Side-chain requirements for a nanobody against a fungal Sen15 domain

A protein surface that mixes exposed backbone, hydrophobic side chains and polar groups poses a problem of fit: a binder must cover the nonpolar area while leaving the polar groups with hydrogen-bond partners. The site considered here is such a surface, on the tRNA-splicing endonuclease subunit Sen15 domain-containing protein from Agaricomycetes, and the binder is a nanobody. All structures and binding effects are computed estimates that still require experimental testing.

Target sequence: MFTPATHPSAEILAPLLSKYPATSSSLFQVYNDVRYAQSWTDVQVVDLGERGAVKGKRSDTDEDEPETSYVVPCRISETISFSWIQEAFSALDGPEAVYLGITADDSSVVYYKLSKGIVKPPL

Starting nanobody: QLQLVESGGGLVQAGGSMRLSCAASGSIIGDLMGWHRQAPGKQRELVAAILLGLQLYDDSVKGRFTISRDNTKNTVYLQMNSLKVEDTAVYYCARTDLARGGTIYWGQGTQVTVSS

Predicted complex (target, then binder):
């Protein structure tokens, strides 16, 4: 059984876990769910300035080269700003959508797809 | 078809408090529920939103406003404290149906006027 400190992903995550301790458990849970449970390929971490995020290529498509998907880890009871989310879209190379990876204390992760327009409608 | 009905708006002095309610005609579990506002001559702006327990706020209201939900009543609340004249606006409840591609359902709006 792996703990966070001894998990195989600890080396990849260590810089961002150290830099952003307040969101480290959410990043750890999302990364491992994406990498090992959902088996995405080309999984990398991204530094968003106040927390880490995860990007990678989903394994559930028929495409040879699926587009990169992005997940921003959040705790279920966390408070965040909309302006920060909008800046995250910009920092992630302007994707049409990102996933919020919402984590709970029982280590479960729920994913919600947020389109760019939902966060700030282009009215 | 889902309906959203806002209530609780009115006139309040600066520094005061007010609570808005948004009753939905159906379940709001799993949806991004939010409050937007539109001041005269300005574009509608997102003020606060809630998804499950995750709370999202505009920087101008963070620390003063609190969004919450009661899933048994299919109702979303916006508690507004330390109100300022610049909070004067029509406040709209919004439901974003994430399962249906992000379609937004709007309420009719409720006026909040903050006097100095």
């Amino acid at each position: 059984m792996f703990t966070p400190a001894t998990h195989p992903s600890a080396e990849i995550l260590a810089p961002l876990l150290s830099k952003y301790p307040a969101t480290s458990s959410s990043l750890f849970q999302v990364y491992n769910d994406v990498r090992y449970a959902q088996s995405w390929t080309d999984v990398q971490v991204v530094d968003l300035g106040e927390r880490g995020a995860v990007k990678g290529k989903r394994s559930d498509t028929d495409e040879d080269e699926p587009e990169t998907s992005y997940v921003v880890p959040c705790r279920i009871s966390e408070t965040i700003s909309f302006s920060w989310i909008q800046e995250a879209f910009s920092a992630l190379d302007g994707p049409e959508a990102v996933y919020l990876g919402i984590t709970a204390d029982d280590s479960s992760v729920v994913y919600y797809k947020l389109s760019k327009g939902i966060v700030k409608p282009p009215l | 078809q889902l309906q959203l009905v806002e209530s609780g708006g009115g006139l309040v002095q600066a520094g005061g408090s007010m609570r808005l309610s948004c009753a939905a005609s159906g379940s709001i579990i799993g949806d991004l529920m939010g409050w937007h506002r539109q001041a005269p001559g300005k574009q509608r702006e997102l003020v606060a939103a809630i998804l499950l327990g995750l709370q999202l706020y505009d920087d101008s209201v963070k620390g003063r406003f609190t969004i919450s939900r009661d899933n048994t009543k299919n109702t979303v609340y916006l508690q507004m404290n330390s109100l300022k004249v610049e909070d004067t606006a029509v406040y709209y409840c919004a439901r974003t149906d994430l399962a249906r591609g992000g379609t937004i359902y709007w309420g009719q709006g409720t006026q909040v006027t903050v006097s100095s």

Numbering is sequential along each chain and follows no antibody scheme. In the starting model, binder Leu54, Gln55 and Tyr57 in CDR2 form backbone hydrogen bonds along target Ile76, Glu78, Ile80 and Phe82. Binder Leu46, Ala49 and Leu56 gather around target Phe82, while binder Leu51, Leu52 and Leu98 meet target Tyr112. Each trial mutates the reference, meaning the best nanobody so far, and is compared with it. Mutations carry forward only when a variant becomes the reference.

Trial 1 changes Leu56 to Tyr and Thr96 to Gly, and the modelled interface deteriorates. In the reference, Leu56 lies against target Ile80, Phe82 and Ile85, and Thr96 in CDR3 touches target Ile118. The variant cannot be placed reliably. Crowding by tyrosine and loosening of the loop by glycine are both plausible, but their effects cannot be separated.

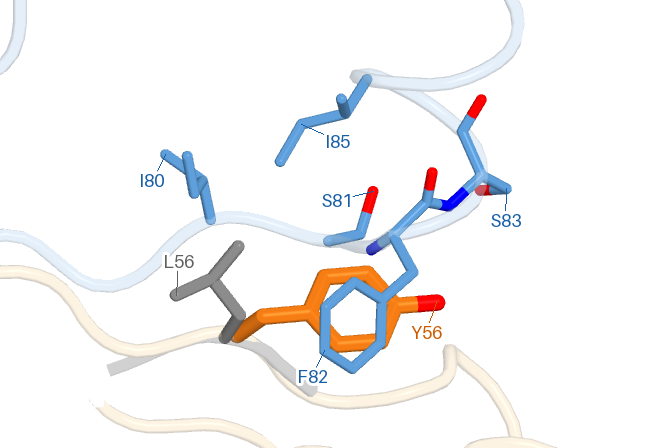
Leu56 to Tyr is overlaid on the earlier design's pose near target Ile80, Phe82 and Ile85, with the old side chain gray, the new one orange and target residues blue. These views use one predicted model apiece and draw its polar contacts as dashes; only those that persist from model to model count as bonds in the text.

Trial 2, Leu54 to Tyr, is predicted to impair binding. The leucine contacts target Glu78 and Ile102 while its backbone bonds to target Ile76. An aromatic ring may be too large to preserve this arrangement, although the variant yields no dependable pose in which to check.

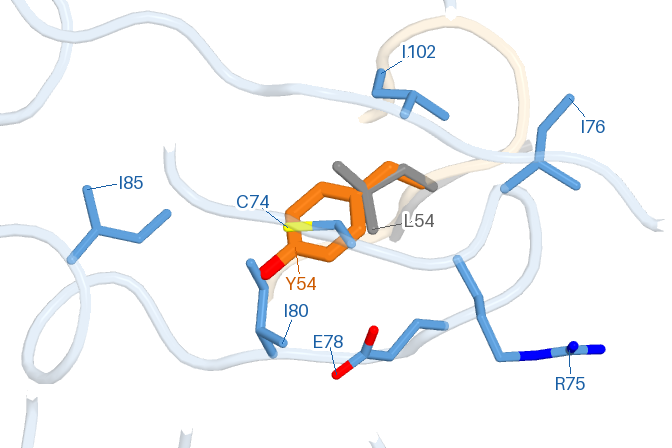
Leu54 to Tyr is overlaid on the earlier design's pose beside target Ile76, Glu78 and Ile102.

In trial 3, mutating Leu51 to Phe makes the modelled interface deteriorate. This CDR2 leucine bridges target Ile102 and Tyr112, a space that may suit a branched aliphatic group better than a rigid ring. How the variant would sit on the target is uncertain.

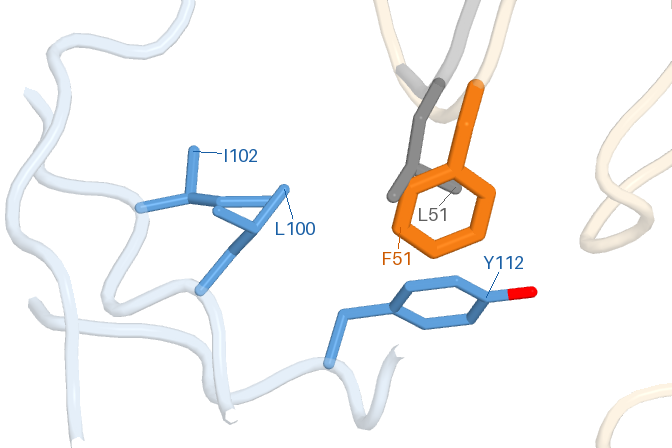
Leu51 to Phe is shown with target Leu100, Ile102 and Tyr112.

Trial 4 changes Leu98 to Gln in CDR3, and the modelled interface improves greatly. Leucine contacts only target Tyr112, whereas glutamine also reaches target Lys113. Its unbranched stem can still lie against the ring, and its amide probably suits the nearby polar groups better than leucine's methyls do. Target Tyr112 also gains contact with binder Leu32 and loses it with binder Leu52. This variant becomes the reference.

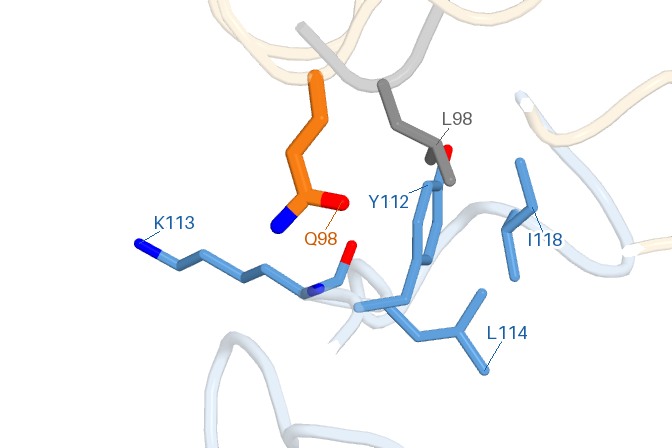
Leu98 to Gln appears beside target Tyr112, Lys113, Leu114 and Ile118.

Gln98 to Val, in trial 5, is predicted to impair binding severely. Valine keeps the contact with target Tyr112 but loses that with target Lys113. Since leucine shows the same pattern, the position appears to need reach and a polar tip, which neither hydrophobic side chain combines.

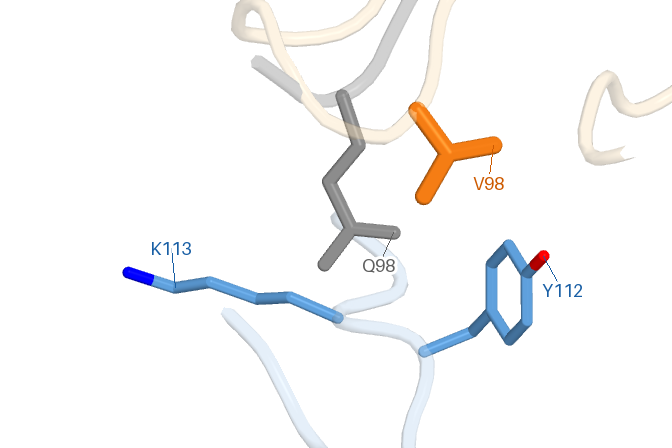
Gln98 to Val is shown against target Tyr112 and Lys113.

Trial 6 mutates Leu54 to Trp, and the modelled interface deteriorates sharply. In the current reference, the leucine nestles among target Cys74, Glu78, Ile80 and Ile102. No trustworthy pose emerges for tryptophan, but the result agrees with the tyrosine trial in suggesting little room for a large ring.

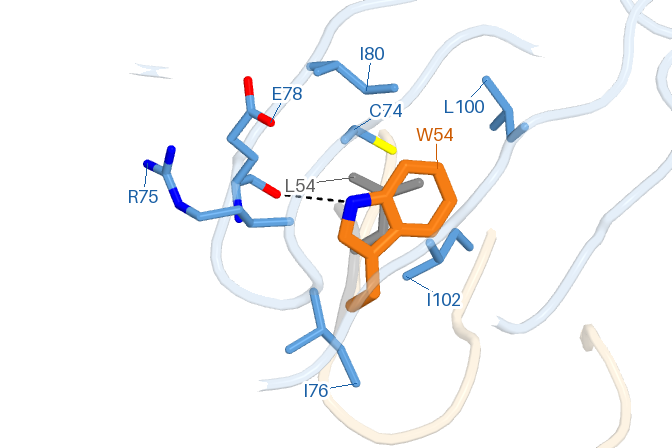
Leu54 to Trp is drawn among target Cys74, Ile76, Glu78, Ile80 and Ile102.

Trial 7 combines Leu52 to Ala with Leu54 to Tyr and is predicted to impair binding greatly. Leu52 in the reference covers target Ile76, Ile102 and Val110, a hydrophobic patch that alanine is probably too short to reach. The variant's placement is unresolved, however, and Tyr54 is already unfavorable alone, so the cost of Ala52 is unknown.

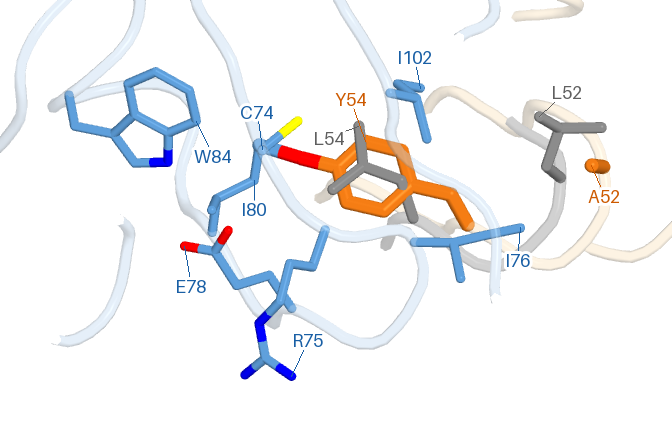
Leu52 to Ala and Leu54 to Tyr appear with target Ile76, Glu78, Ile80 and Ile102.

With Gly102 to Gln in trial 8, the modelled interface improves. The CDR3 glycine has no persistent contact with the target, while glutamine hydrogen-bonds to the backbone of target Lys113 and to target Ser115. An amide can both donate and accept hydrogen bonds, which likely lets it extend the interface along this strand. Gln102 joins Gln98 in the reference.

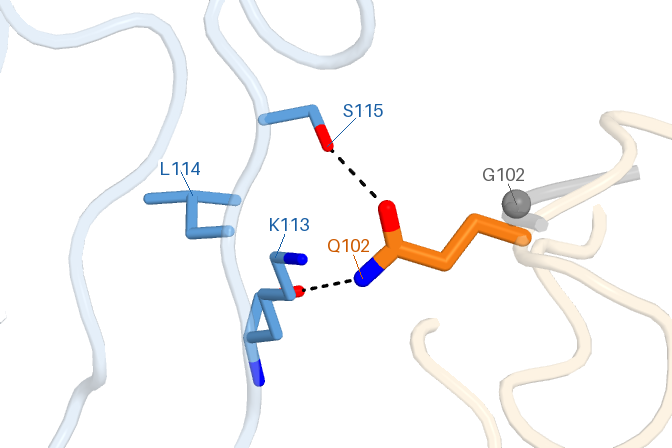
Gly102 to Gln is shown beside target Lys113, Leu114 and Ser115.

Trial 9 pairs Leu56 to Met with Tyr57 to Arg, a combination predicted to improve binding. Leu56 at this stage touches target Phe82 and Ile85, and the longer, flexible methionine reaches target Ile80 as well. Arg57 gives up tyrosine's contact with target Thr79 but keeps the backbone bonds to target Ile80 and Phe82, and binder Asp58 now meets that phenylalanine. Better filling of the hydrophobic patch may explain the gain, though neither mutation is tested alone. Both enter the reference.

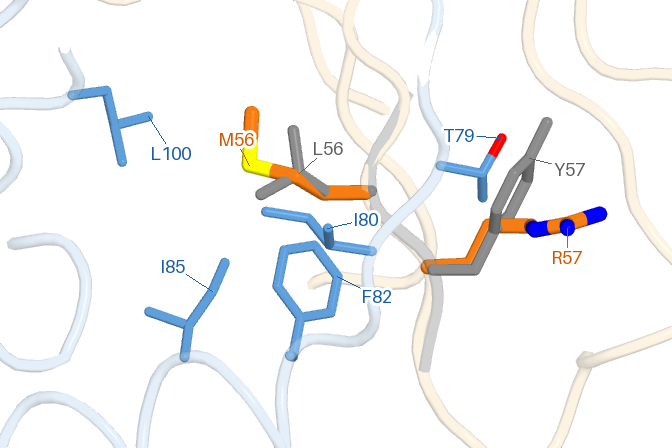
Leu56 to Met and Tyr57 to Arg are drawn with target Thr79, Ile80, Phe82 and Ile85.

In trial 10, Gln55 to Trp causes the modelled interface to deteriorate markedly. Tryptophan preserves the backbone bonds to target Glu78 and Ile80, stays against target Thr79 and even adds a hydrogen bond to it. However, binder Ala49 and Asp58 lose contact with target Phe82. The bulky ring may shift the nanobody enough to outweigh its local gain.

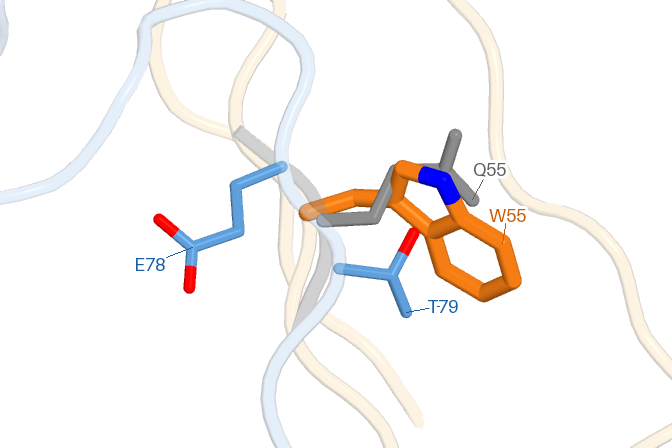
Gln55 to Trp appears next to target Glu78 and Thr79.

Trial 11, Thr103 to Met, leaves predicted binding about the same, and the reference stands. Neither residue at this CDR3 position engages the target steadily, so the extra hydrophobic length apparently finds nothing to cover.

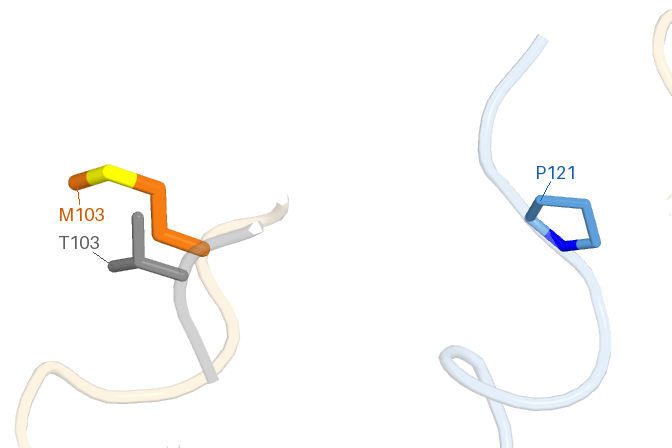
Thr103 to Met is shown with target Pro121.

Trial 12 changes Leu51 to Met and Arg57 to Tyr, with essentially no effect on predicted binding. Methionine retains the contacts with target Ile102 and Tyr112. Tyrosine keeps the backbone bonds and recovers target Thr79, while binder Asp58 loses target Phe82. Both positions seem to tolerate these alternatives, unless opposing effects cancel. The reference keeps Leu51 and Arg57.

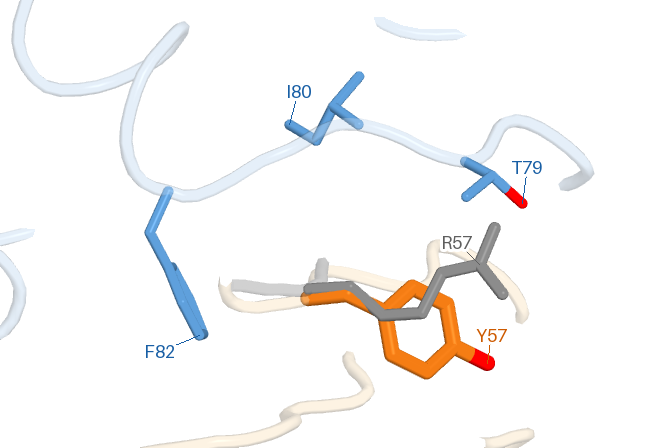
Arg57 to Tyr is drawn beside target Thr79, Ile80 and Phe82.

Leu32 to Ile, the CDR1 mutation of trial 13, is predicted to impair binding. Both isomers touch target Tyr112, but binder Leu54 loses target Ile102 and binder Gln102 loses its bond to the backbone of target Lys113. Isoleucine branches closer to the main chain, at the beta carbon, and that shape may alter how the nanobody seats.

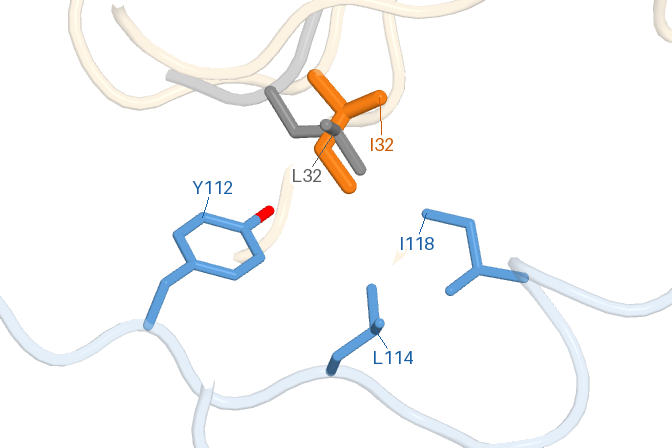
Leu32 to Ile appears with target Tyr112, Leu114 and Ile118.

Trial 14 mutates Thr96 to Val, and predicted binding holds level. Threonine only grazes target Tyr112. The similarly sized, nonpolar valine rests against target Ile118, and binder Gln98 gains a hydrogen bond to target Tyr112. These additions bring no clear benefit, and Thr96 stays.

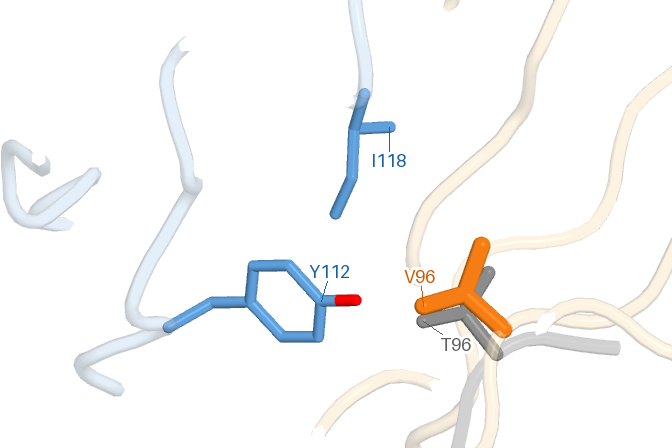
Thr96 to Val is shown near target Tyr112 and Ile118.

In trial 15, Ile104 to Leu makes little difference to predicted binding and is not retained. Neither CDR3 side chain has a lasting target contact. Binder Gln102 loses its bond to the backbone of target Lys113, which suggests that this bond alone is not decisive.

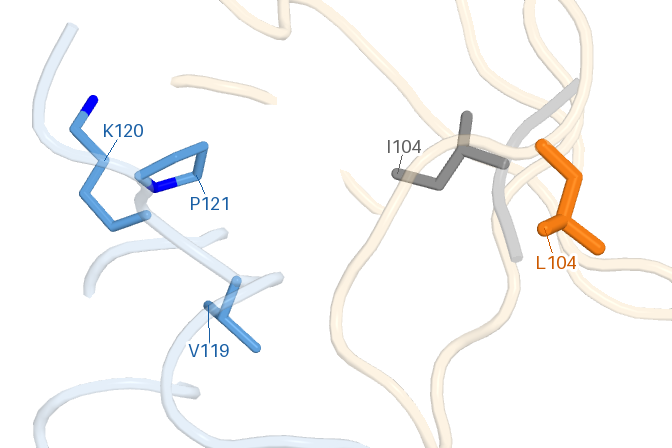
Ile104 to Leu is drawn with target Val119, Lys120 and Pro121.

Trial 16 joins Leu32 to Val with Thr103 to Asn, and the modelled interface deteriorates greatly. Valine still meets target Tyr112, and position 103 remains disengaged, while the bond from binder Gln102 to the backbone of target Lys113 disappears. The shortened residue 32 is the likelier cause because it touches the target, but this pair alone cannot establish that.

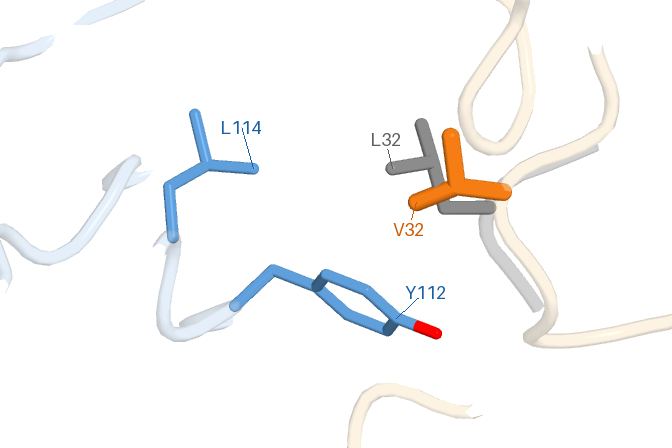
Leu32 to Val appears beside target Tyr112 and Leu114.

Thr103 to Ser, in trial 17, leaves predicted binding effectively unchanged. Serine, like threonine, has no stable partner on the target, so the missing methyl group seems unimportant. The reference remains as it is.

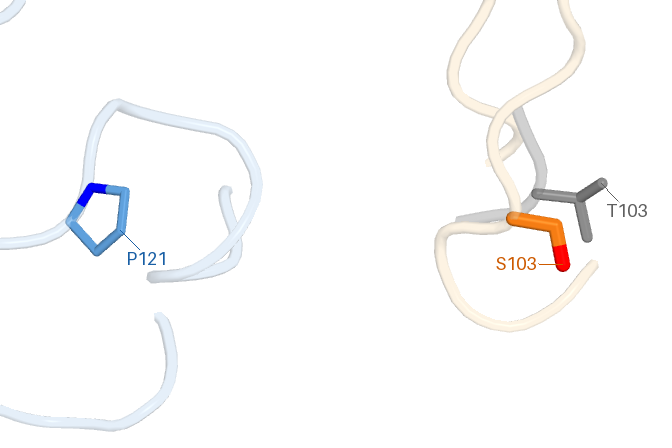
Thr103 to Ser is drawn with target Pro121.

Trial 18 makes the Leu32 to Val mutation alone and is predicted to impair binding severely, so valine is enough to account for trial 16. Its contact with target Tyr112 persists, and binder Gln98 gains a hydrogen bond to that residue, leaving the loss unexplained by the contacts. Together with the isoleucine result, it suggests that leucine's length and branching pattern matter.

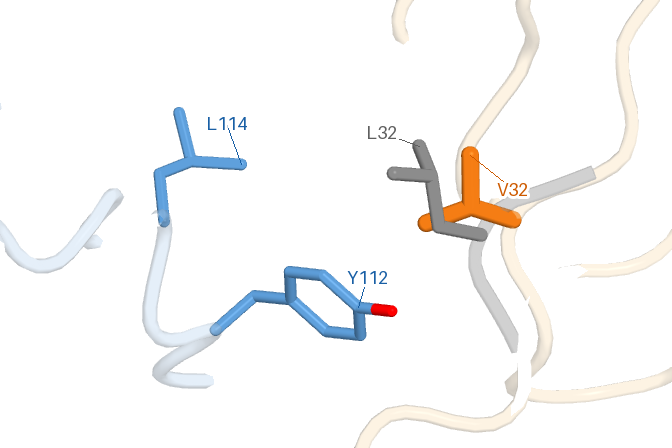
Leu32 to Val is shown against target Tyr112 and Leu114.

In trial 19, Leu32 to Val accompanies Met56 to Phe, and the modelled interface deteriorates. Phenylalanine covers target Ile80, Phe82 and Ile85 as methionine does. Valine stays on target Tyr112, to which binder Gln98 again gains a hydrogen bond. The loss is smaller than with Val32 alone, hinting that Phe56 partly compensates, but it is untested alongside Leu32. Neither mutation is kept.

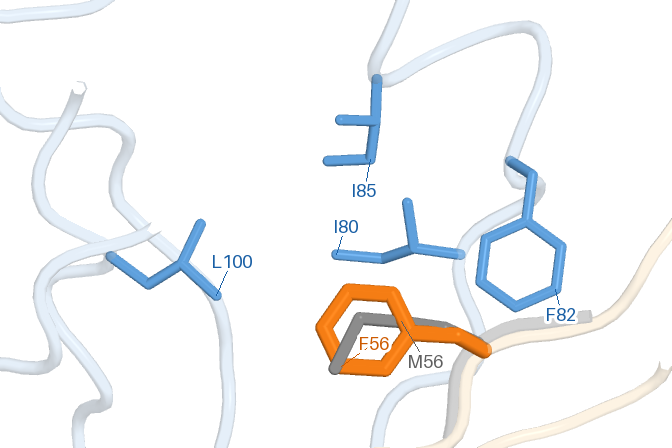
Met56 to Phe is drawn among target Ile80, Phe82, Ile85 and Leu100.

The best design overall is the trial 9 variant, carrying Met56, Arg57, Gln98 and Gln102. Its interface is modelled with confidence, and its predicted binding is far better than that of the start.

Final nanobody: QLQLVESGGGLVQAGGSMRLSCAASGSIIGDLMGWHRQAPGKQRELVAAILLGLQMRDDSVKGRFTISRDNTKNTVYLQMNSLKVEDTAVYYCARTDQARGQTIYWGQGTQVTVSS

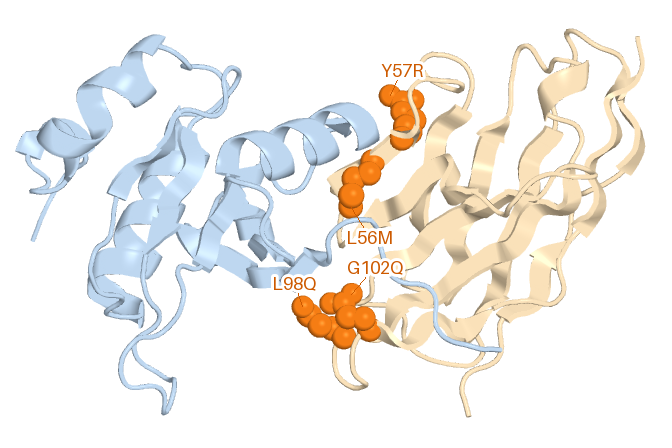
The whole final complex has the target in pale blue, the binder in pale orange and the side chains that differ from the start as orange spheres.

The predictions favor a binder whose CDR2 backbone, at positions 54, 55 and 57, pairs with the target from Ile76 to Phe82, flanked by hydrophobic side chains of moderate size. Leucines at binder positions 51, 52 and 54 surround target Ile102, with methionine apparently acceptable at 51. Binder Leu46, Ala49, Met56 and Asp58 cover target Phe82, and binder Asp59 hydrogen-bonds to target Ser83. Met56 and Arg57 are favored as a pair, although tyrosine also appears to serve at 57.

Along target Tyr112 and Lys113, the predictions favor leucine at binder position 32 and glutamines at 98 and 102, both of which bond to the lysine's backbone in the final model. Binder positions 96, 103 and 104 accept conservative changes without gain. The substitutions to avoid in the binder are beta-branched residues at 32, leucine or valine at 98, and the aromatic rings tried at 51, 54 and 55.